# An antibody against a Bacillus Lrp/AsnC regulator

The surface this antibody Fv covers is an acid-rich helix and a neighbouring helix end and loop on the target, an Lrp/AsnC family leucine-responsive transcriptional regulator from Bacillus.

Target: MKTDQMDLKILEVLTRDPRISMRELAKKVNLSAPSVAERVRNMESHGIIEGYTTKINYKKLGFTIEAIINITVKNGNYERFKTHIKNYAMVDFCYRISGQSCYMAKIVVRSLEEIEEFIDSISELAHTVTYVVFSEVNTIPKFLETLSE

Starting binder: VH: EVQLQESGPSLVKPSQTLSLTCSVTGDSSKSLRWSWIRKFPGNKLEYMGYIRRDGSTEYHPSLKSRISITRDTSKNQHYLQLSSVTTEDTATYYCANFPSSYWGEGTLVTVSA VL: DIVLTQSPATLSVTPGDSVSLSCRASQSVDIKLHWYQQKSHESPRLLIKYATVSVSGIPSRFSGSGSGTDFTLSINSVETEDFGMYFCQQSFSFPYTFGGGTKLEIK

The two are predicted to dock like this:
Amino acid sequence: MKTDQMDLKILEVLTRDPRISMRELAKKVNLSAPSVAERVRNMESHGIIEGYTTKINYKKLGFTIEAIINITVKNGNYERFKTHIKNYAMVDFCYRISGQSCYMAKIVVRSLEEIEEFIDSISELAHTVTYVVFSEVNTIPKFLETLSE
Amino acid sequence: EVQLQESGPSLVKPSQTLSLTCSVTGDSSKSLRWSWIRKFPGNKLEYMGYIRRDGSTEYHPSLKSRISITRDTSKNQHYLQLSSVTTEDTATYYCANFPSSYWGEGTLVTVSA
Amino acid sequence: DIVLTQSPATLSVTPGDSVSLSCRASQSVDIKLHWYQQKSHESPRLLIKYATVSVSGIPSRFSGSGSGTDFTLSINSVETEDFGMYFCQQSFSFPYTFGGGTKLEIK
């Protein structure tokens, strides 16, 4: 599927207001509601829009501690490690990375003891280096703007 | 590596307080919690409670009125006190650590008149 | 309290046999399920932590599987030193609980 400048405008509005009605979205992009609805469904069916999700403030739910874990797998245990990580509930993300480490994961936990529990759970599979997150630099990606004329 | 060893009386009379000591040797710098677990006749295991590195405790609800777990960090020791014992408290008592899950050898305590 | 039900209660086998021991939880414990071995007159020994992770020094014939509510400890080619009691234990929610055990005995 090839997106045009109108599709990009629709995407921009949806990223700021994903609960917007098709009527209101049409007003913002100067199209008819049926035309906007067709464009949105086309982007959904072709995978440009992968879905919609809710952003949850986990700190207000008690998950006040975040850690970044650099992971170096021992003895070729990559599959065991991946299976373990997939089943560990407090893992926010886990990426295969280049460089000296094999993976980088983020865990979101309620106490420092839960970080140590996570590390123990993989200690037979991997060496780890732990970075406790102090704060976040809040960024807003502007990728869609790089595609505009 | 951590070694744990229980010590205390092997015979306690009903209504008395059972007092046990867990002595810890080796590198305990990675231990987060120190637990007391008991095994009844008939192979039933009960996780009685634990004390965290910061001194806070968690106790099994059925024991909460009778149990106290304390520590002396300068001696590397943890203590179990179980008050108002009955013959139903007859068990082998173990201390263990978390996350490494090293267990002591266990000590049999019999509650009998 | 989360109830862990182990089955069978007793397994009578000949050395060299392969066996599977079951642990079923009354509600999900995620992967926070651990397996212990206890031989006569010894303290429990941790074999498998977090459902699948073998502890250092444990023979490779021991393996664990499962998540949620159904867990299995497998012993491939039982050896004479393997006879004894096997317990599962959950650390998902306090009070932590143990299963009733499976006795592995020689036929």

Structures and outcomes alike are computed predictions, not measurements. Binder residues carry H: (heavy chain) or L: (light chain) and are numbered sequentially along each chain; target residues have no prefix. Each variant is made from the template, the best design so far, and compared with it.

## The heavy chain along the acidic helix

Q: Tell me whether H:Arg33 to Ser affects predicted binding.

A: It seems to: predicted binding weakens sharply. In CDR-H1, arginine forms a salt bridge with Glu113. Serine is short and uncharged, and the variant finds no reliable pose, suggesting that this charge pair anchors the binder.

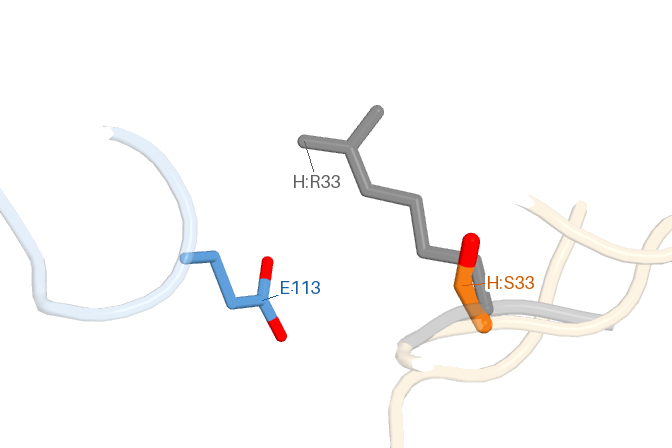
H:Arg33 to Ser beside Glu113, with the old side chain gray, the new one orange and the target blue. These views use one predicted model apiece and draw its polar contacts as dashes; the text follows the consensus of the predictions, so the two can differ.

Q: Is predicted binding enhanced by the H:Leu32 to Phe variant?

A: Yes, enhanced, and this becomes the template. Leucine rests against Glu116, whereas phenylalanine spans Glu113, Glu116 and Glu117; L:Ile31 also gains contact with His84. Glutamates have nonpolar stems, which the broad ring probably covers better.

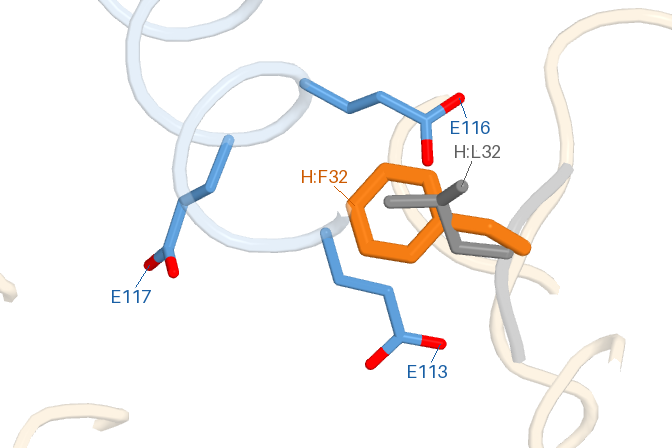
H:Leu32 to Phe with Glu113, Glu116 and Glu117.

Q: Could you assess whether H:Arg52 to Phe makes a better or a worse predicted binder?

A: A worse one, as modelled. This CDR-H2 position trades its Glu113 salt bridge for packing against Leu112, Glu113 and Glu116. H:Arg33 and H:Tyr50 gain polar contacts, but H:Phe32 leaves Glu113, and L:Tyr50 loses its His84 contact and Glu117 hydrogen bond. The gains apparently fall short of the losses.

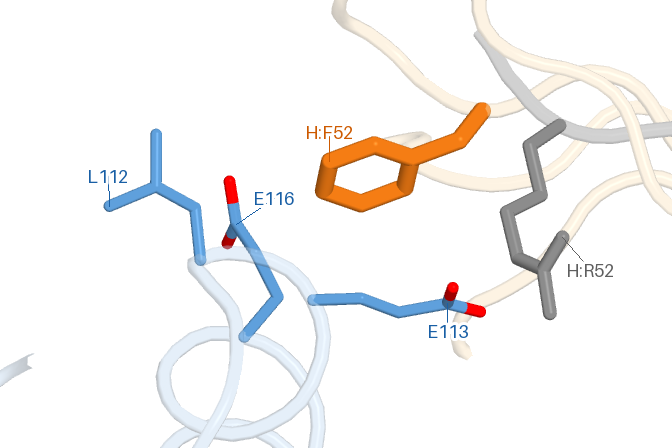
H:Arg52 to Phe with Leu112, Glu113 and Glu116.

Q: Is predicted binding impaired by H:Phe32 to Leu with L:Ser54 to Asn?

A: Yes, the prediction is weaker. Leucine keeps Glu113 and Glu116 but misses Glu117. In CDR-L2, serine grazes Arg80 and Glu124, and asparagine only Glu124. The earlier single edit at H:32 makes losing the ring the likelier cause.

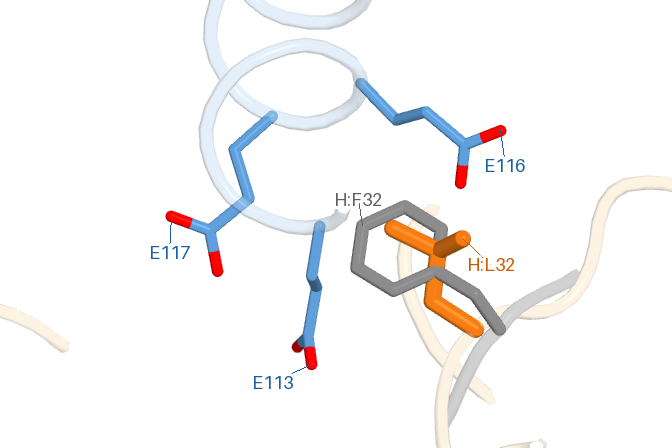
H:Phe32 to Leu with Glu113, Glu116 and Glu117.

## From the Ala89 loop across to the acidic helix

Q: Does L:Asp30 to Gln with L:Tyr50 to Asn affect predicted binding?

A: It seems to: modelled binding drops steeply. Aspartate hydrogen-bonds to the Ala89 backbone, while tyrosine lies against His84, Glu117 and Ser121 and hydrogen-bonds to Glu117. With the first lengthened and the second stripped of its ring, no dependable pose emerges. Either edit could be responsible.

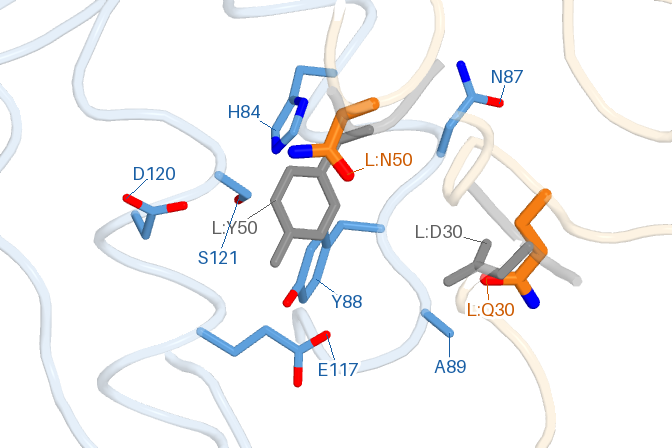
L:Asp30 to Gln and L:Tyr50 to Asn with His84, Ala89, Glu117 and Ser121.

Q: Does H:Pro99 to Lys enhance predicted binding?

A: No, it is predicted to diminish. The CDR-H3 proline sits against Asp120, which lysine only brushes, and L:Tyr50 loses its hold on Glu117. A positive charge near an acid guarantees no salt bridge, and proline's rigidity may help shape the loop.

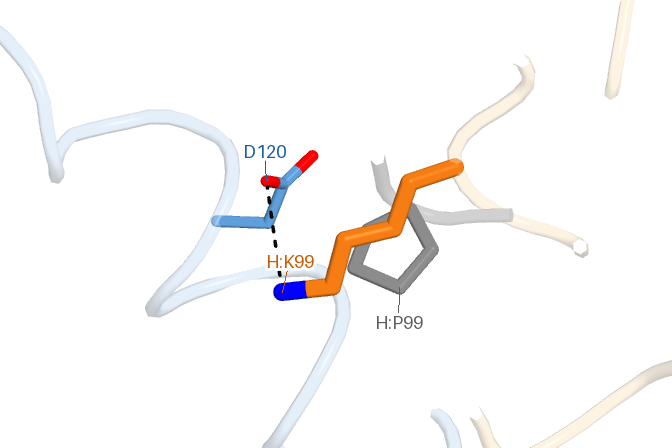
H:Pro99 to Lys with Asp120.

Q: Would H:Arg52 to Lys with L:Thr52 to Val give a better or a worse predicted binder?

A: A worse one, by prediction. The binder shifts pose, and lysine meets Asp120, Ser123 and Glu124 instead of Glu113. Valine loses threonine's faint touch on Arg80. Keeping the charge does not preserve the arrangement here, though the two edits cannot be separated.

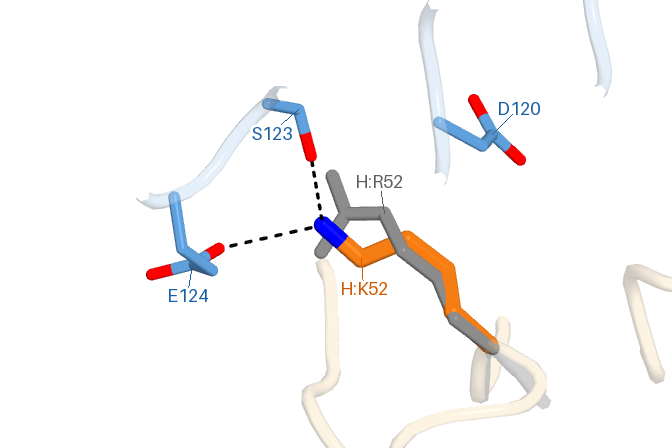
H:Arg52 to Lys with Asp120, Ser123 and Glu124.

Q: Is predicted binding impaired by H:Arg53 to His with L:Ser56 to Arg?

A: Yes, severely, in the prediction. H:Arg53 forms a salt bridge with Glu116, while L:Ser56 only skims Glu124; the variant has no trustworthy pose. Histidine is shorter and mostly neutral, so a broken bridge is plausible, but the bulky new arginine may contribute.

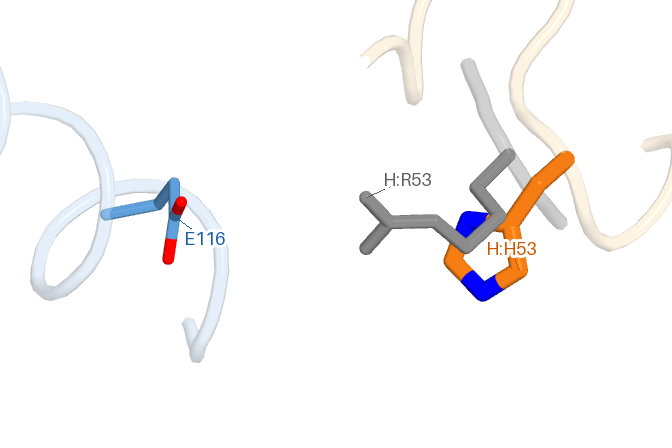
H:Arg53 to His with Glu116.

## CDR-H2, CDR-L2 and their neighbours

Q: Tell me whether H:Arg52 to Leu affects predicted binding.

A: It seems to: computed binding weakens. The Glu113 salt bridge disappears, and the binder settles differently, with leucine against Asp120. A polar contact at H:52 may help set the orientation.

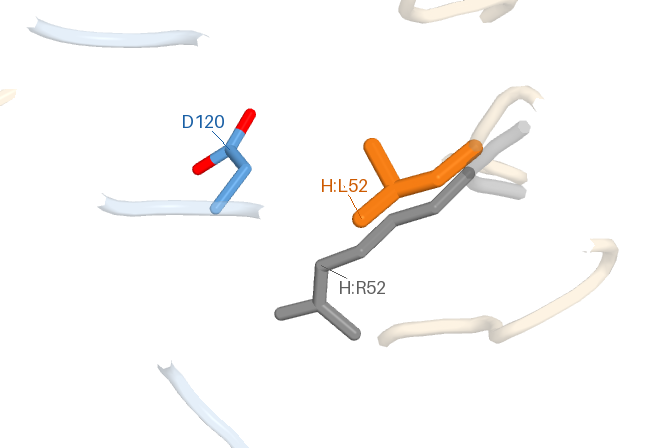
H:Arg52 to Leu with Asp120.

Q: Is predicted binding enhanced by H:Arg52 to Tyr with L:Tyr50 to Phe?

A: Yes, the prediction improves, and both edits enter the template. Replacing the salt bridge, H:Tyr52 packs against Glu113 and Glu116 and hydrogen-bonds to Glu116 and the Glu113 backbone. L:Phe50 gives up His84 and Glu117, keeps Ser121 and reaches Tyr88 and Asp120. H:Tyr50 now hydrogen-bonds to Glu113, and L:Lys49 pairs with Glu124. Tyrosine offers a hydroxyl that phenylalanine lacked at H:52, but neither edit can claim the gain alone.

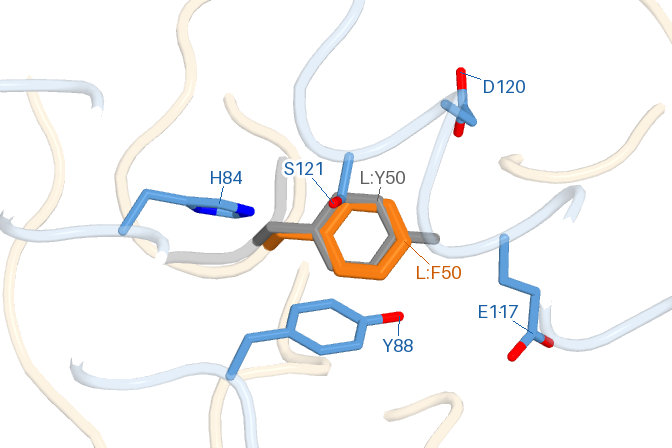
L:Tyr50 to Phe with His84, Tyr88, Glu117, Asp120 and Ser121.

Q: Could you judge whether H:Phe32 to Met with H:Tyr52 to Gly makes a better or a worse predicted binder?

A: A much worse one, as computed. Methionine retains only Glu116, and glycine makes no lasting contact. The links from H:Tyr50 to Glu113 and L:Lys49 to Glu124 also vanish. Removing both rings probably leaves too little covering the helix.

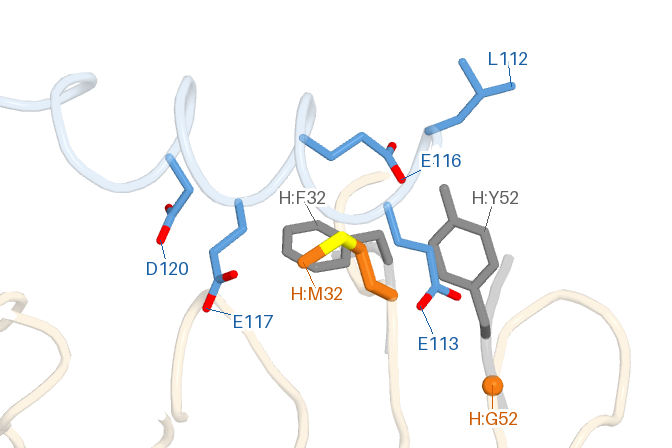
H:Phe32 to Met and H:Tyr52 to Gly with Glu113, Glu116 and Glu117.

Q: Is predicted binding impaired by H:Tyr52 to Leu?

A: Yes, predicted binding falls greatly. Leucine touches Glu113 but supplies neither hydrogen bond, and the same H:Tyr50 and L:Lys49 links disappear. This single edit suggests that tyrosine also supports contacts beyond its own.

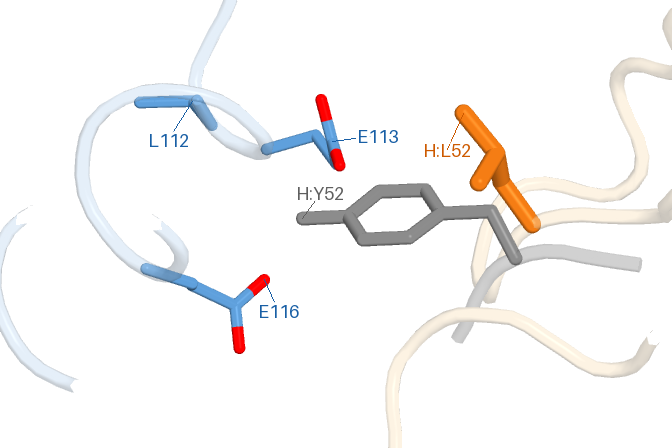
H:Tyr52 to Leu with Leu112, Glu113 and Glu116.

## The light-chain loops and the flanking contacts

Q: Does L:Ser54 to Thr with L:Tyr96 to Lys affect predicted binding?

A: It seems to: modelled binding weakens greatly. Serine grazes Glu124, and threonine grazes it and Arg80. In CDR-L3, lysine loses tyrosine's light touch on Glu117, and H:Phe32 slips off that residue too. These small contact changes do not readily explain so large a drop.

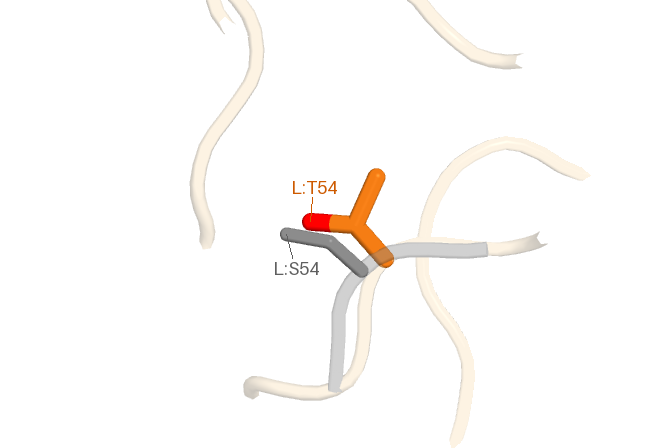
Close-up of L:Ser54 to Thr.

Q: Is predicted binding enhanced by H:Tyr50 to Met with L:Ile31 to Leu?

A: No, it is predicted to be far weaker, and no convincing pose forms. Methionine cannot reproduce tyrosine's hydrogen bond to Glu113, and leucine changes the branching of a side chain that rests on Asn87 and Tyr88. Either change could matter.

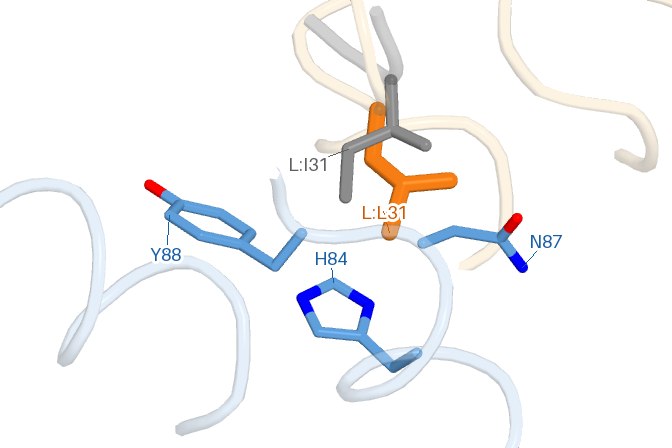
L:Ile31 to Leu with His84, Asn87 and Tyr88.

Q: Would L:Phe50 to Ile give a better or a worse predicted binder?

A: A far worse one, as modelled. Phenylalanine lies against Tyr88, Asp120 and Ser121; with isoleucine, the pose becomes uncertain. Since tyrosine is also accommodated here, the flat ring probably matters more than hydrophobicity alone.

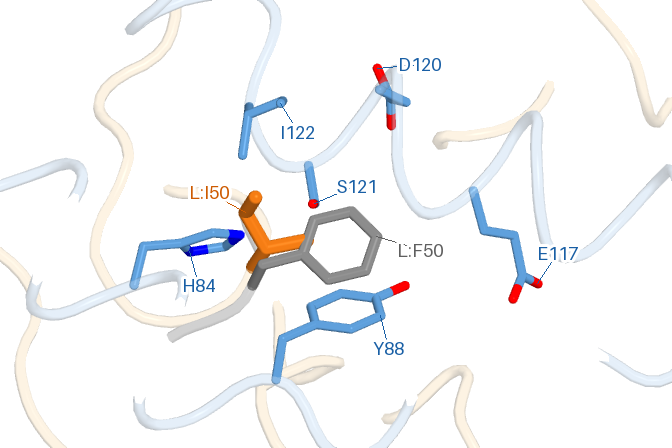
L:Phe50 to Ile with Tyr88, Asp120 and Ser121.

Q: Is predicted binding impaired by L:Asp30 to Asn with L:Val55 to Leu?

A: Not at all; it is predicted to improve, and both edits are kept. Asparagine retains the Ala89 contacts and adds a hydrogen bond to the Asn87 backbone, plausibly because its amide can donate one. Leucine, like valine, only brushes Glu124, but the neighbouring L:Ser56 backbone now hydrogen-bonds to that residue. The credit cannot be divided.

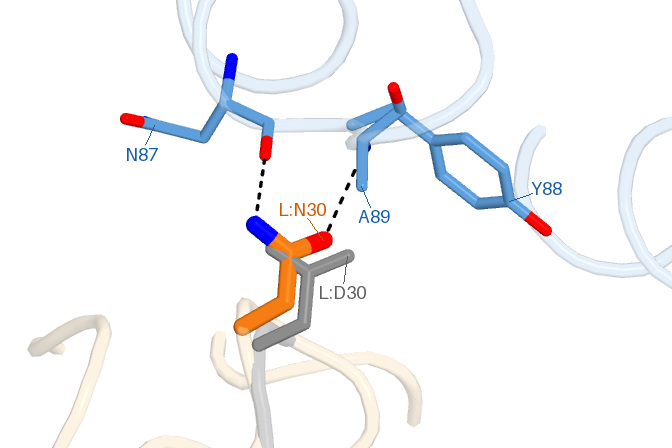
L:Asp30 to Asn with Asn87, Tyr88 and Ala89.

## The whole interface

The best design carries H:Leu32 to Phe, H:Arg52 to Tyr, L:Asp30 to Asn, L:Tyr50 to Phe and L:Val55 to Leu. It is predicted to bind far better than the start, with moderate confidence in the modelled interface.

Final binder: VH: EVQLQESGPSLVKPSQTLSLTCSVTGDSSKSFRWSWIRKFPGNKLEYMGYIYRDGSTEYHPSLKSRISITRDTSKNQHYLQLSSVTTEDTATYYCANFPSSYWGEGTLVTVSA VL: DIVLTQSPATLSVTPGDSVSLSCRASQSVNIKLHWYQQKSHESPRLLIKFATVSLSGIPSRFSGSGSGTDFTLSINSVETEDFGMYFCQQSFSFPYTFGGGTKLEIK

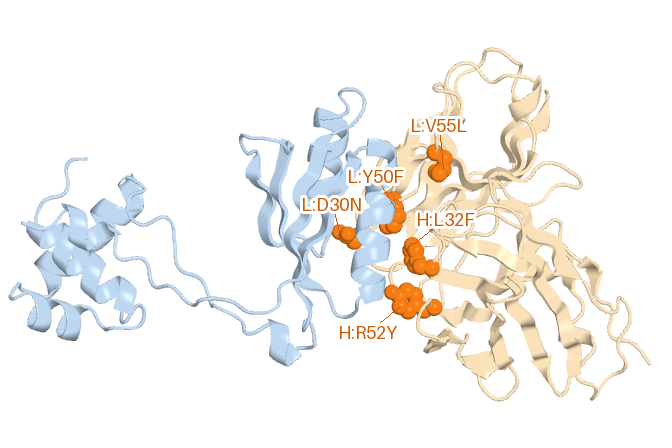
The final complex, with the target pale blue, the binder pale orange and the changed side chains as orange spheres.

The predictions favor meeting Glu113, Glu116 and Glu117 with both charge and rings: arginines at H:33 and H:53 and lysine at L:32 for salt bridges, phenylalanine at H:32 for packing, and tyrosines at H:50 and H:52 for packing plus hydrogen bonds. Asp120 suits proline at H:99 and lysine at L:49.

Around His84 and Tyr88, they favor an aromatic ring at L:50 alongside isoleucine at L:31. Asparagine at L:30 suits the Asn87 and Ala89 backbone, though its benefit is seen only in a paired edit.

They disfavor removing H:Arg33, replacing the interface rings with aliphatic or small side chains, and adding positive charge merely because the surface is acidic.